A nanobody against a bacterial GIY-YIG domain-containing protein

We start with a nanobody of 121 residues, sitting with all three of its CDR loops against the strands, helices and C-terminal end of a bacterial GIY-YIG domain-containing protein. Every structure and outcome here is a computational estimate, and none has been measured.

The target, possibly one domain of the full protein: MTYFVYILLCSDNTYYTGCTNNLDRRLKEHNNSKKGAHYTKIRRPVKLVYKKEFKILKNARRREKEIKNWTRERKKALLKEFE

The starting nanobody: QVQLQESGGGLVQPGSSLRLSCAASGFSFSIYAMAWVRQAPGKGPEWVSSINLYGTRTWYATSVKGRFSISRDNPSKTLYLQMNSLRPEDSAVYYCARSNSMSGRRDLDYRGQGTQVTVSS

Here is the predicted structure of the unmutated complex.
């Protein structure tokens, strides 16, 4: 099973970090559904700006936690690195 | 299973145009950056062009910039390469490729069988 760690750019220029096993469905939920996260629902539309695949959930959750603890500047550096 | 199927190649004269298509299936096309890579006989693969998942940013090798245009249509799961002002050195097998990066310029994980483009005077 494939897991995705991802970053969304919200309409207020803030970032949201998440982890999912179905990224396409989760993006639709963030933008269009009552099942979206509260943070992103009130900051729509959101755009995918980073994704990384993992085969092991533990590694995905570790990466998600690492990114969530980063400053905005560190997240921007990651996004530039993957341009 | 990821499938990529290229079409639109052929034998043309220098200065001609061709439009390549790539039909994608077996994966969520809309969340992947995509690329075109070409390989001439006896040479290694050469990156040609990439496009982000939204179709809002594009990148080109210097050898094709200004002559080639990459585009995508996410509803139809199709990637395109418009090739104008073709030169003999553009002759190669052209491959559509999926990328795990956001730009499509690296981390290419799947490619199709390719379509032959031959530019001969």
């Amino acid at each position: 099973m494939t897991y995705f760690v991802y970053i969304l750019l919200c309409s207020d220029n803030t970032y949201y970090t998440g982890c999912t096993n179905n990224l396409d469905r989760r993006l639709k939920e963030h933008n269009n559904s009552k099942k979206g996260a509260h943070y992103t629902k009130i900051r729509r539309p959101v755009k995918l700006v980073y994704k990384k695949e993992f085969k092991i959930l533990k590694n995905a959750r570790r990466r998600e936690k690492e990114i969530k603890n980063w400053t905005r500047e560190r997240k921007k550096a990651l996004l530039k690195e993957f341009e | 299973q990821v499938q990529l199927q290229e079409s639109g190649g052929g034998l043309v004269q220098p200065g001609s145009s061709l439009r390549l298509s790539c039909a994608a299936s077996g994966f969520s096309f809309s969340i992947y950056a995509m690329a075109w890579v070409r390989q001439a006989p006896g040479k290694g693969p050469e990156w040609v062009s990439s496009i982000n998942l939204y179709g809002t940013r594009t990148w080109y090798a210097t050898s094709v910039k200004g002559r080639f245009s990459i585009s995508r249509d996410n509803p139809s799961k199709t990637l395109y390469l418009q090739m104008n002002s073709l030169r003999p050195e553009d002759s190669a097998v052209y491959y559509c490729a999926r990328s795990n990066s956001m730009s499509g310029r690296r981390d290419l994980d799947y490619r199709g069988q390719g379509t032959q483009v031959t530019v001969s005077s």

Numbering runs sequentially along each chain and follows no antibody scheme. In CDR1, S28 and S30 meet target D24, I31 lies against target L23 and D24, and Y32 reaches target K51 and E53. In CDR2, L53 and Y54 cover target K47 and L48, while R57 pairs with target E83. In CDR3, M102 rests along target L48 to Y50, R105 and R106 meet the target's tail, and D109 sits near the like-charged target E53. Each round makes swaps in the best nanobody so far, which we call the reference.

Round one is I31D/R106N, predicted to be a far worse binder than the reference. The swaps put a negative charge where I31 touched target L23 and the acidic D24, and shorten the side chain that lay against target F82. Either could be costly, but the variant cannot be placed reliably, and we cannot separate them.

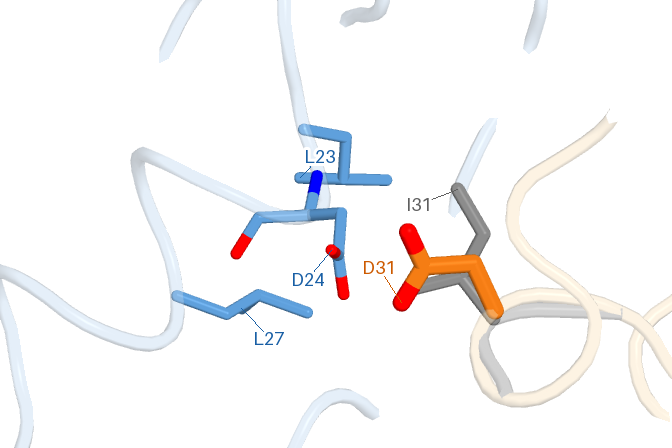
I31D, laid onto the earlier pose near target L23, D24 and L27, with the old side chain gray, the new one orange and target residues blue. In every panel, a dashed line is a polar contact in that particular model; only those that persist from model to model count as bonds in the text.

Round two is Y54I, in CDR2. Versus the reference, it is expected to be much the weaker binder. The tyrosine leans on target K47 and hydrogen bonds to the backbone of target L48. An isoleucine side chain has neither ring nor hydroxyl, which may be why no convincing pose emerges.

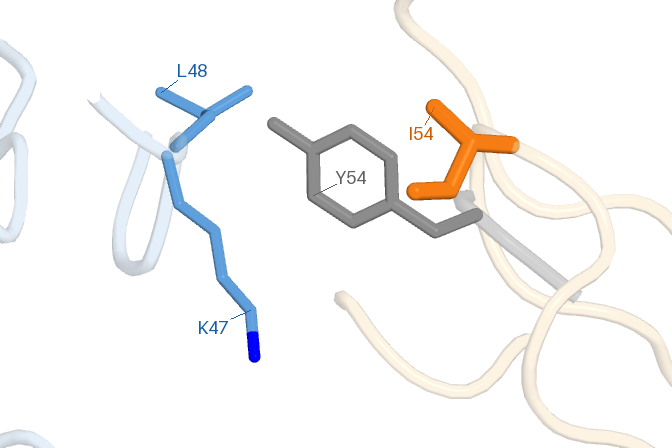
Y54I, with target K47 and L48.

Round three is T56D, modelled as an affinity-enhancing change. The threonine in CDR2 had no lasting contact with the target, whereas the aspartate forms a salt bridge with target K47. The gain plausibly comes from giving a negative partner to the lysine that binder Y54 already touches. T56D joins the reference.

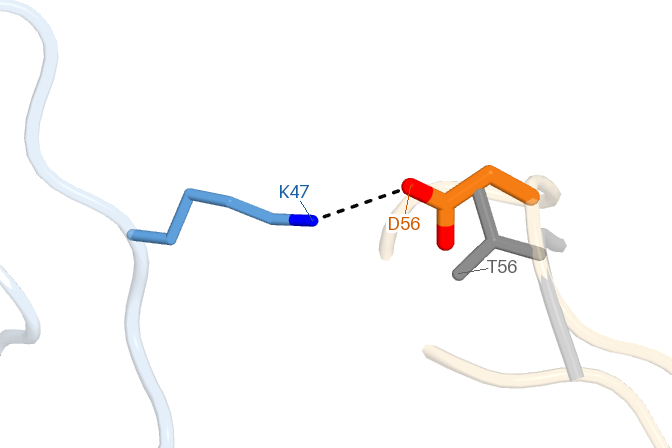
T56D, with target K47.

Round four, R57Y, gives a computed loss in affinity. The arginine made a salt bridge with target E83, and the uncharged tyrosine finds no steady partner. Losing a positive charge near the target's acidic end may contribute, though this does not show that the bridge itself is what matters.

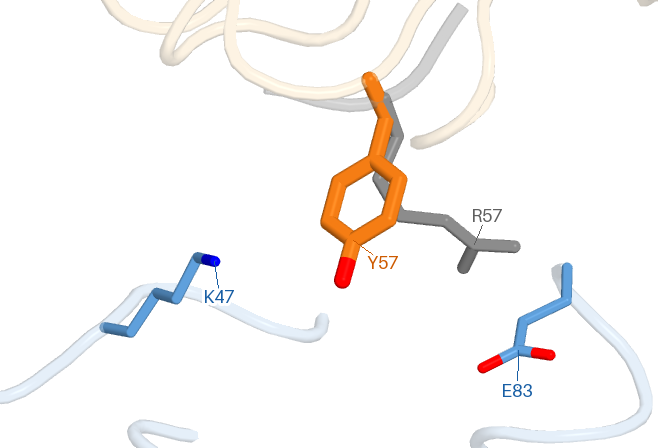
R57Y, with target K47 and E83.

Round five is M102G/S103T, and engagement with the target is predicted to intensify. In CDR3, the methionine's contacts with target L48, V49 and Y50 give way to a hydrogen bond between the backbones of G102 and target F82. T103 rests against target E83, whose backbone the serine had bonded. Elsewhere, binder I31 reaches target K51 and binder R106 bonds to the E83 backbone, while binder Y32 and R57 lose their links to target E53 and E83, respectively. Perhaps shedding bulk lets the loop settle against the target's tail, though this round cannot divide the credit. Both swaps are carried forward.

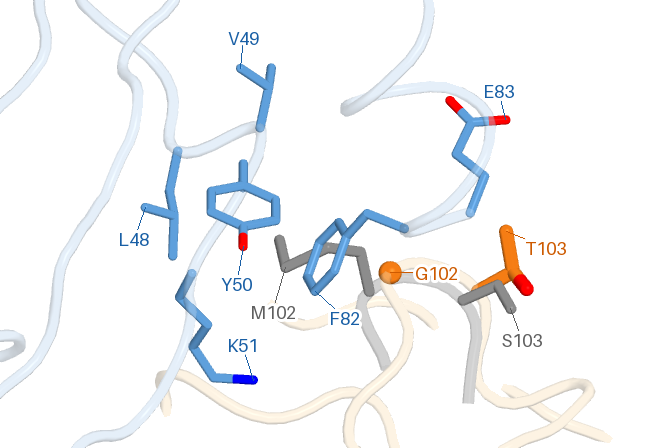
M102G/S103T, with target L48, V49, Y50, K51, F82 and E83.

Round six, R57Y/G102M, badly hurts predicted binding. Position 57 has no stable contact before or after. The methionine returns to target L48, V49 and Y50, and binder Y32 regains target E53, but the backbone bond to target F82 disappears. So do the links from binder I31 to target K51 and from binder R106 to target E83. Restoring the bulk appears to undo the loop's new fit, although two swaps are in play.

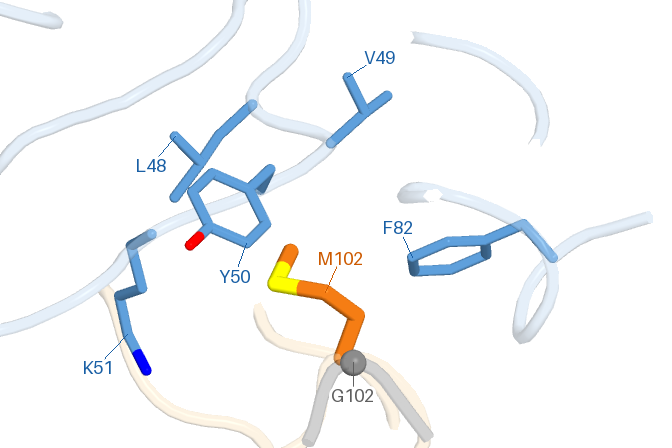
G102M, with target L48, V49, Y50, K51 and F82.

Round seven is R57Y alone, modelled as a worse binder than the reference. Neither side chain holds the target steadily, and binder Y32 even regains its bond to target E53, so the contacts do not explain the loss. The arginine seems useful even without its salt bridge. Since round six fell further, we can also infer that G102M carried a cost of its own.

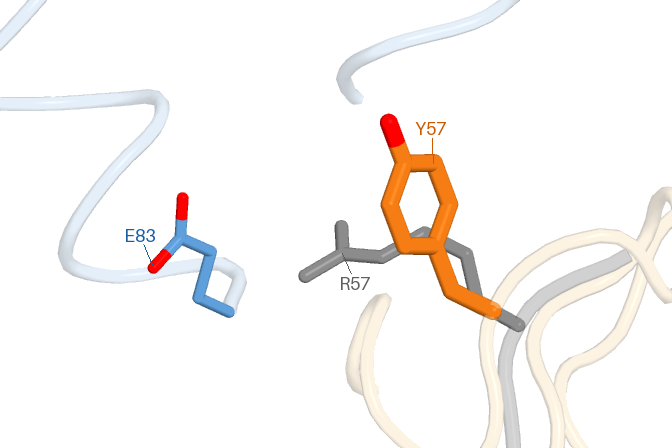
R57Y, with target E83.

Round eight is R57Y/T58I, expected to be by far the weaker binder beside the reference. Neither original residue keeps a target contact, and the variant's placement is uncertain. The drop exceeds that for R57Y alone, which suggests that isoleucine at 58 adds harm, perhaps by disturbing the shape of CDR2.

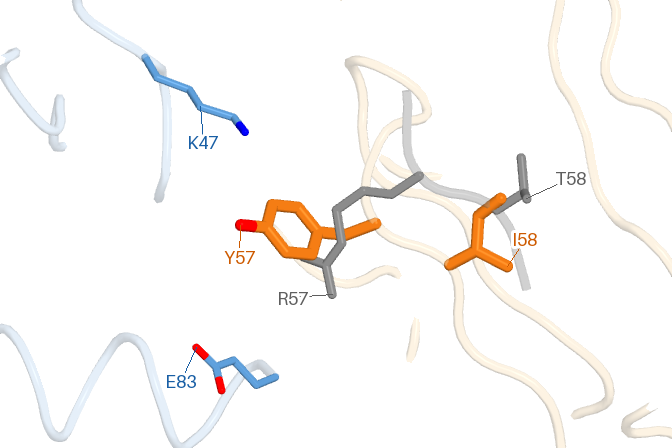
R57Y/T58I, with target K47 and E83.

Round nine is S30K/R106V, computed to be a strongly affinity-reducing change. In the reference, S30 hydrogen bonds to target D24, and R106 to the backbone of target E81 and E83. Valine's side chain cannot make such bonds, and lysine may be too long for the serine's place despite its suitable charge. Without a trustworthy pose, both remain suspects.

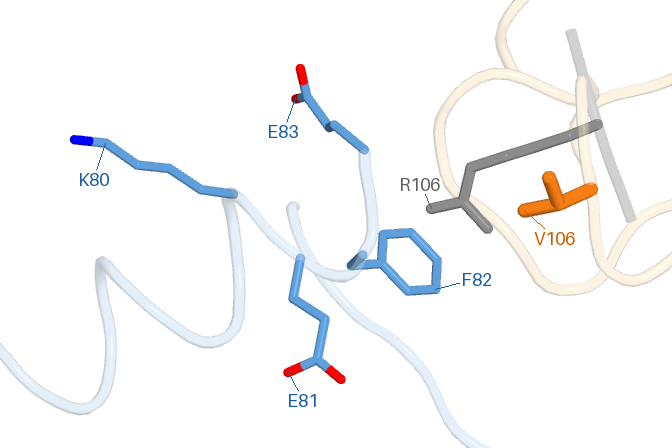
R106V, with target K80, E81, F82 and E83.

Round ten, S30Y/T103Y, gives a large predicted loss in affinity. Y30 touches and hydrogen bonds to target D24, Y103 does the same with target E83, and binder Y32 recovers target E53. Nothing in those contacts accounts for the result. The rings may be awkward to accommodate, and a busier interface need not be a better one.

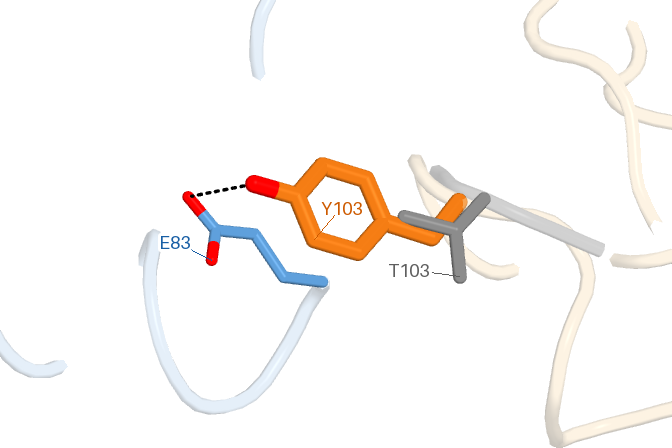
T103Y, with target E83.

Round eleven is D56E, and modelled engagement remains about steady. Glutamate keeps the salt bridge with target K47, presumably because the flexible lysine can meet either length of acid. That points to charge as the useful property here. The reference keeps D56.

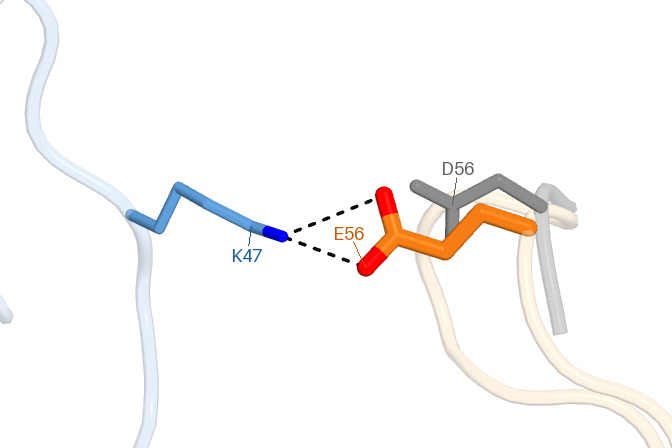
D56E, with target K47.

Round twelve, S101F/R106F, is predicted to hurt binding severely. S101 only grazes target F82 and E83, while R106 bonds to the backbone of target E81 and E83. Phenylalanine could crowd the first position and cannot supply side-chain hydrogen bonds at the second, but there is no dependable pose to check either idea against.

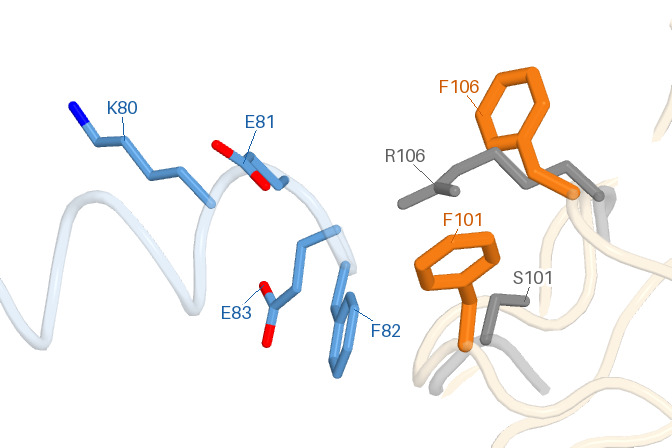
S101F/R106F, with target K80, E81, F82 and E83.

Round thirteen is I31Y/Y32E, computed to be a much worse binder than the reference. I31 nestles among target F4, L23, D24 and K51, and Y32 lies against that same lysine. The variant finds no clear seat. Tyrosine may be too large at 31, while glutamate at 32 gives up the ring and may be repelled by target E53.

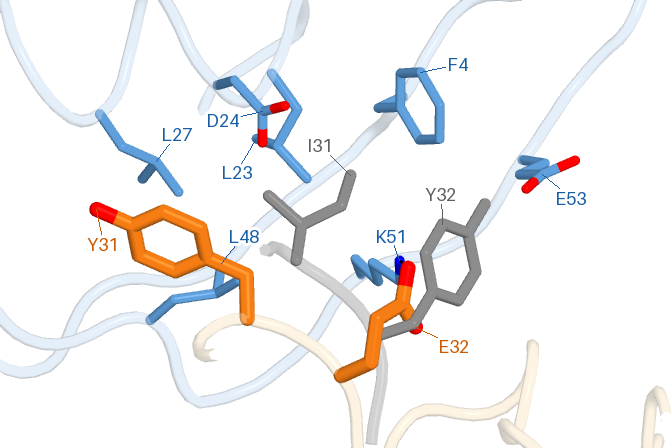
I31Y/Y32E, with target F4, L23, D24, L27, L48, K51 and E53.

Round fourteen is I31L. Versus the reference, it is expected to be the weaker binder. Leucine keeps target L23, D24 and K51 and adds a backbone hydrogen bond to that lysine, while binder Y32 bonds to target E53. But the contact with target F4 is gone. Since leucine and isoleucine are the same size, the position of the branch seems to matter.

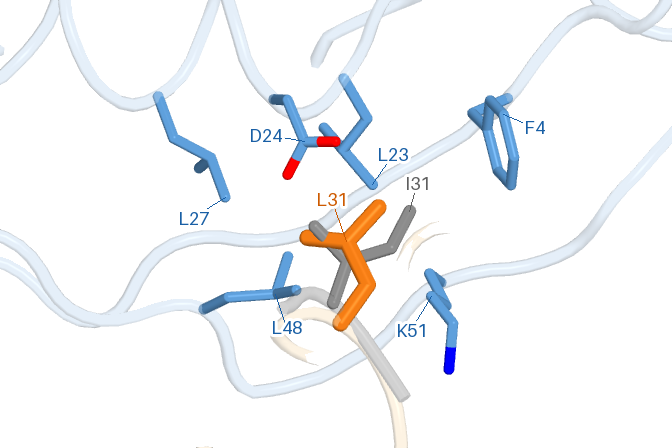
I31L, with target F4, L23, D24, L27, L48 and K51.

Round fifteen is S101G, a sharply affinity-reducing change in the prediction. The light touch on target F82 and E83 vanishes, and the effects spread. Binder R106 loses its bond to target E81, and binder S30 and I31 let go of target D24. Binder S28 takes up D24 instead, and binder Y32 engages target E53. The serine may help hold CDR3 in a shape that the more flexible glycine cannot maintain.

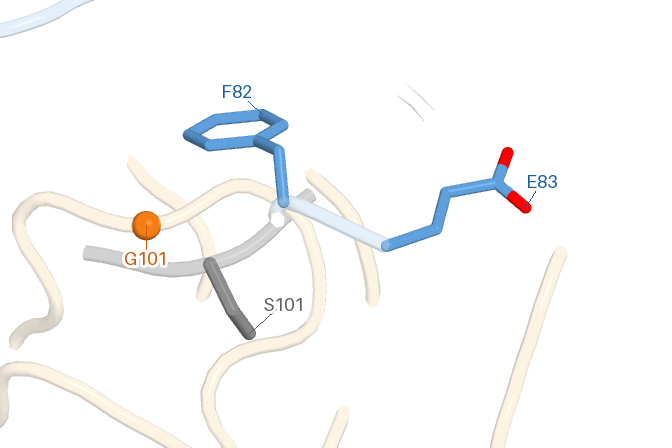
S101G, with target F82 and E83.

Round sixteen, G102L, gives a large computed loss in affinity. Leucine presses against target L48, V49, K51 and F82, but the backbone bond to F82 is lost, and binder I31 parts from target K51. As with methionine, a bulky side chain seems to keep the two backbones apart.

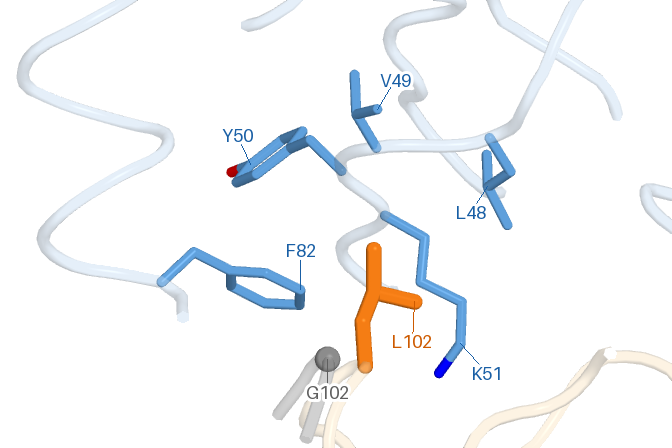
G102L, with target L48, V49, Y50, K51 and F82.

The best design overall is T56D/M102G/S103T, from round five. It is predicted to bind far better than the start, with moderate confidence in its modelled interface.

Its sequence: QVQLQESGGGLVQPGSSLRLSCAASGFSFSIYAMAWVRQAPGKGPEWVSSINLYGDRTWYATSVKGRFSISRDNPSKTLYLQMNSLRPEDSAVYYCARSNSGTGRRDLDYRGQGTQVTVSS

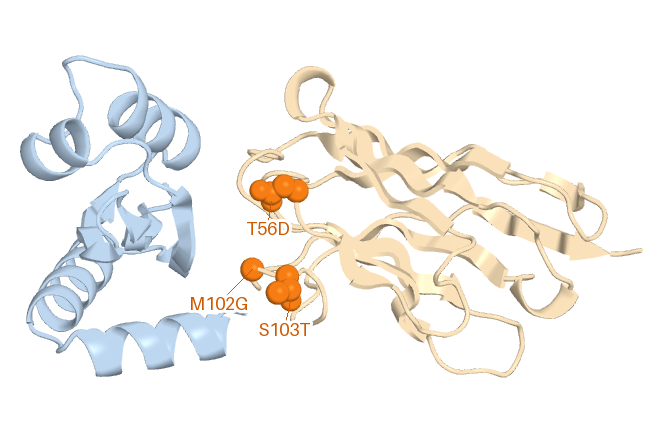
The whole final complex, with the target pale blue, the binder pale orange and the T56D/M102G/S103T positions as orange spheres.

So what does this target want from a binder? In CDR1, the predictions favor isoleucine at 31, fitted among target F4, L23, D24 and K51, flanked by S30 bonding to target D24 and Y32 resting on target K51. In CDR2, they favor L53 and Y54 over the target's K47 and L48, with an acid of either length at 56 to pair with the lysine. In CDR3, they favor a close, polar fit to the target's tail: glycine at 102 for the backbone bond to target F82, accompanied by T103 against target E83 and R106 bonding to the backbone of target E81 and E83.

The predictions also favor keeping binder R57 and S101, although neither has much direct contact. They argue against bulky side chains at 102, leucine at 31 and isoleucine at 54. Replacing R106 or enlarging S30 or T103 also looks risky, though that evidence comes only from paired swaps. Finally, they give little reason to chase the bond from binder Y32 to target E53, which keeps reappearing in designs predicted to bind more weakly.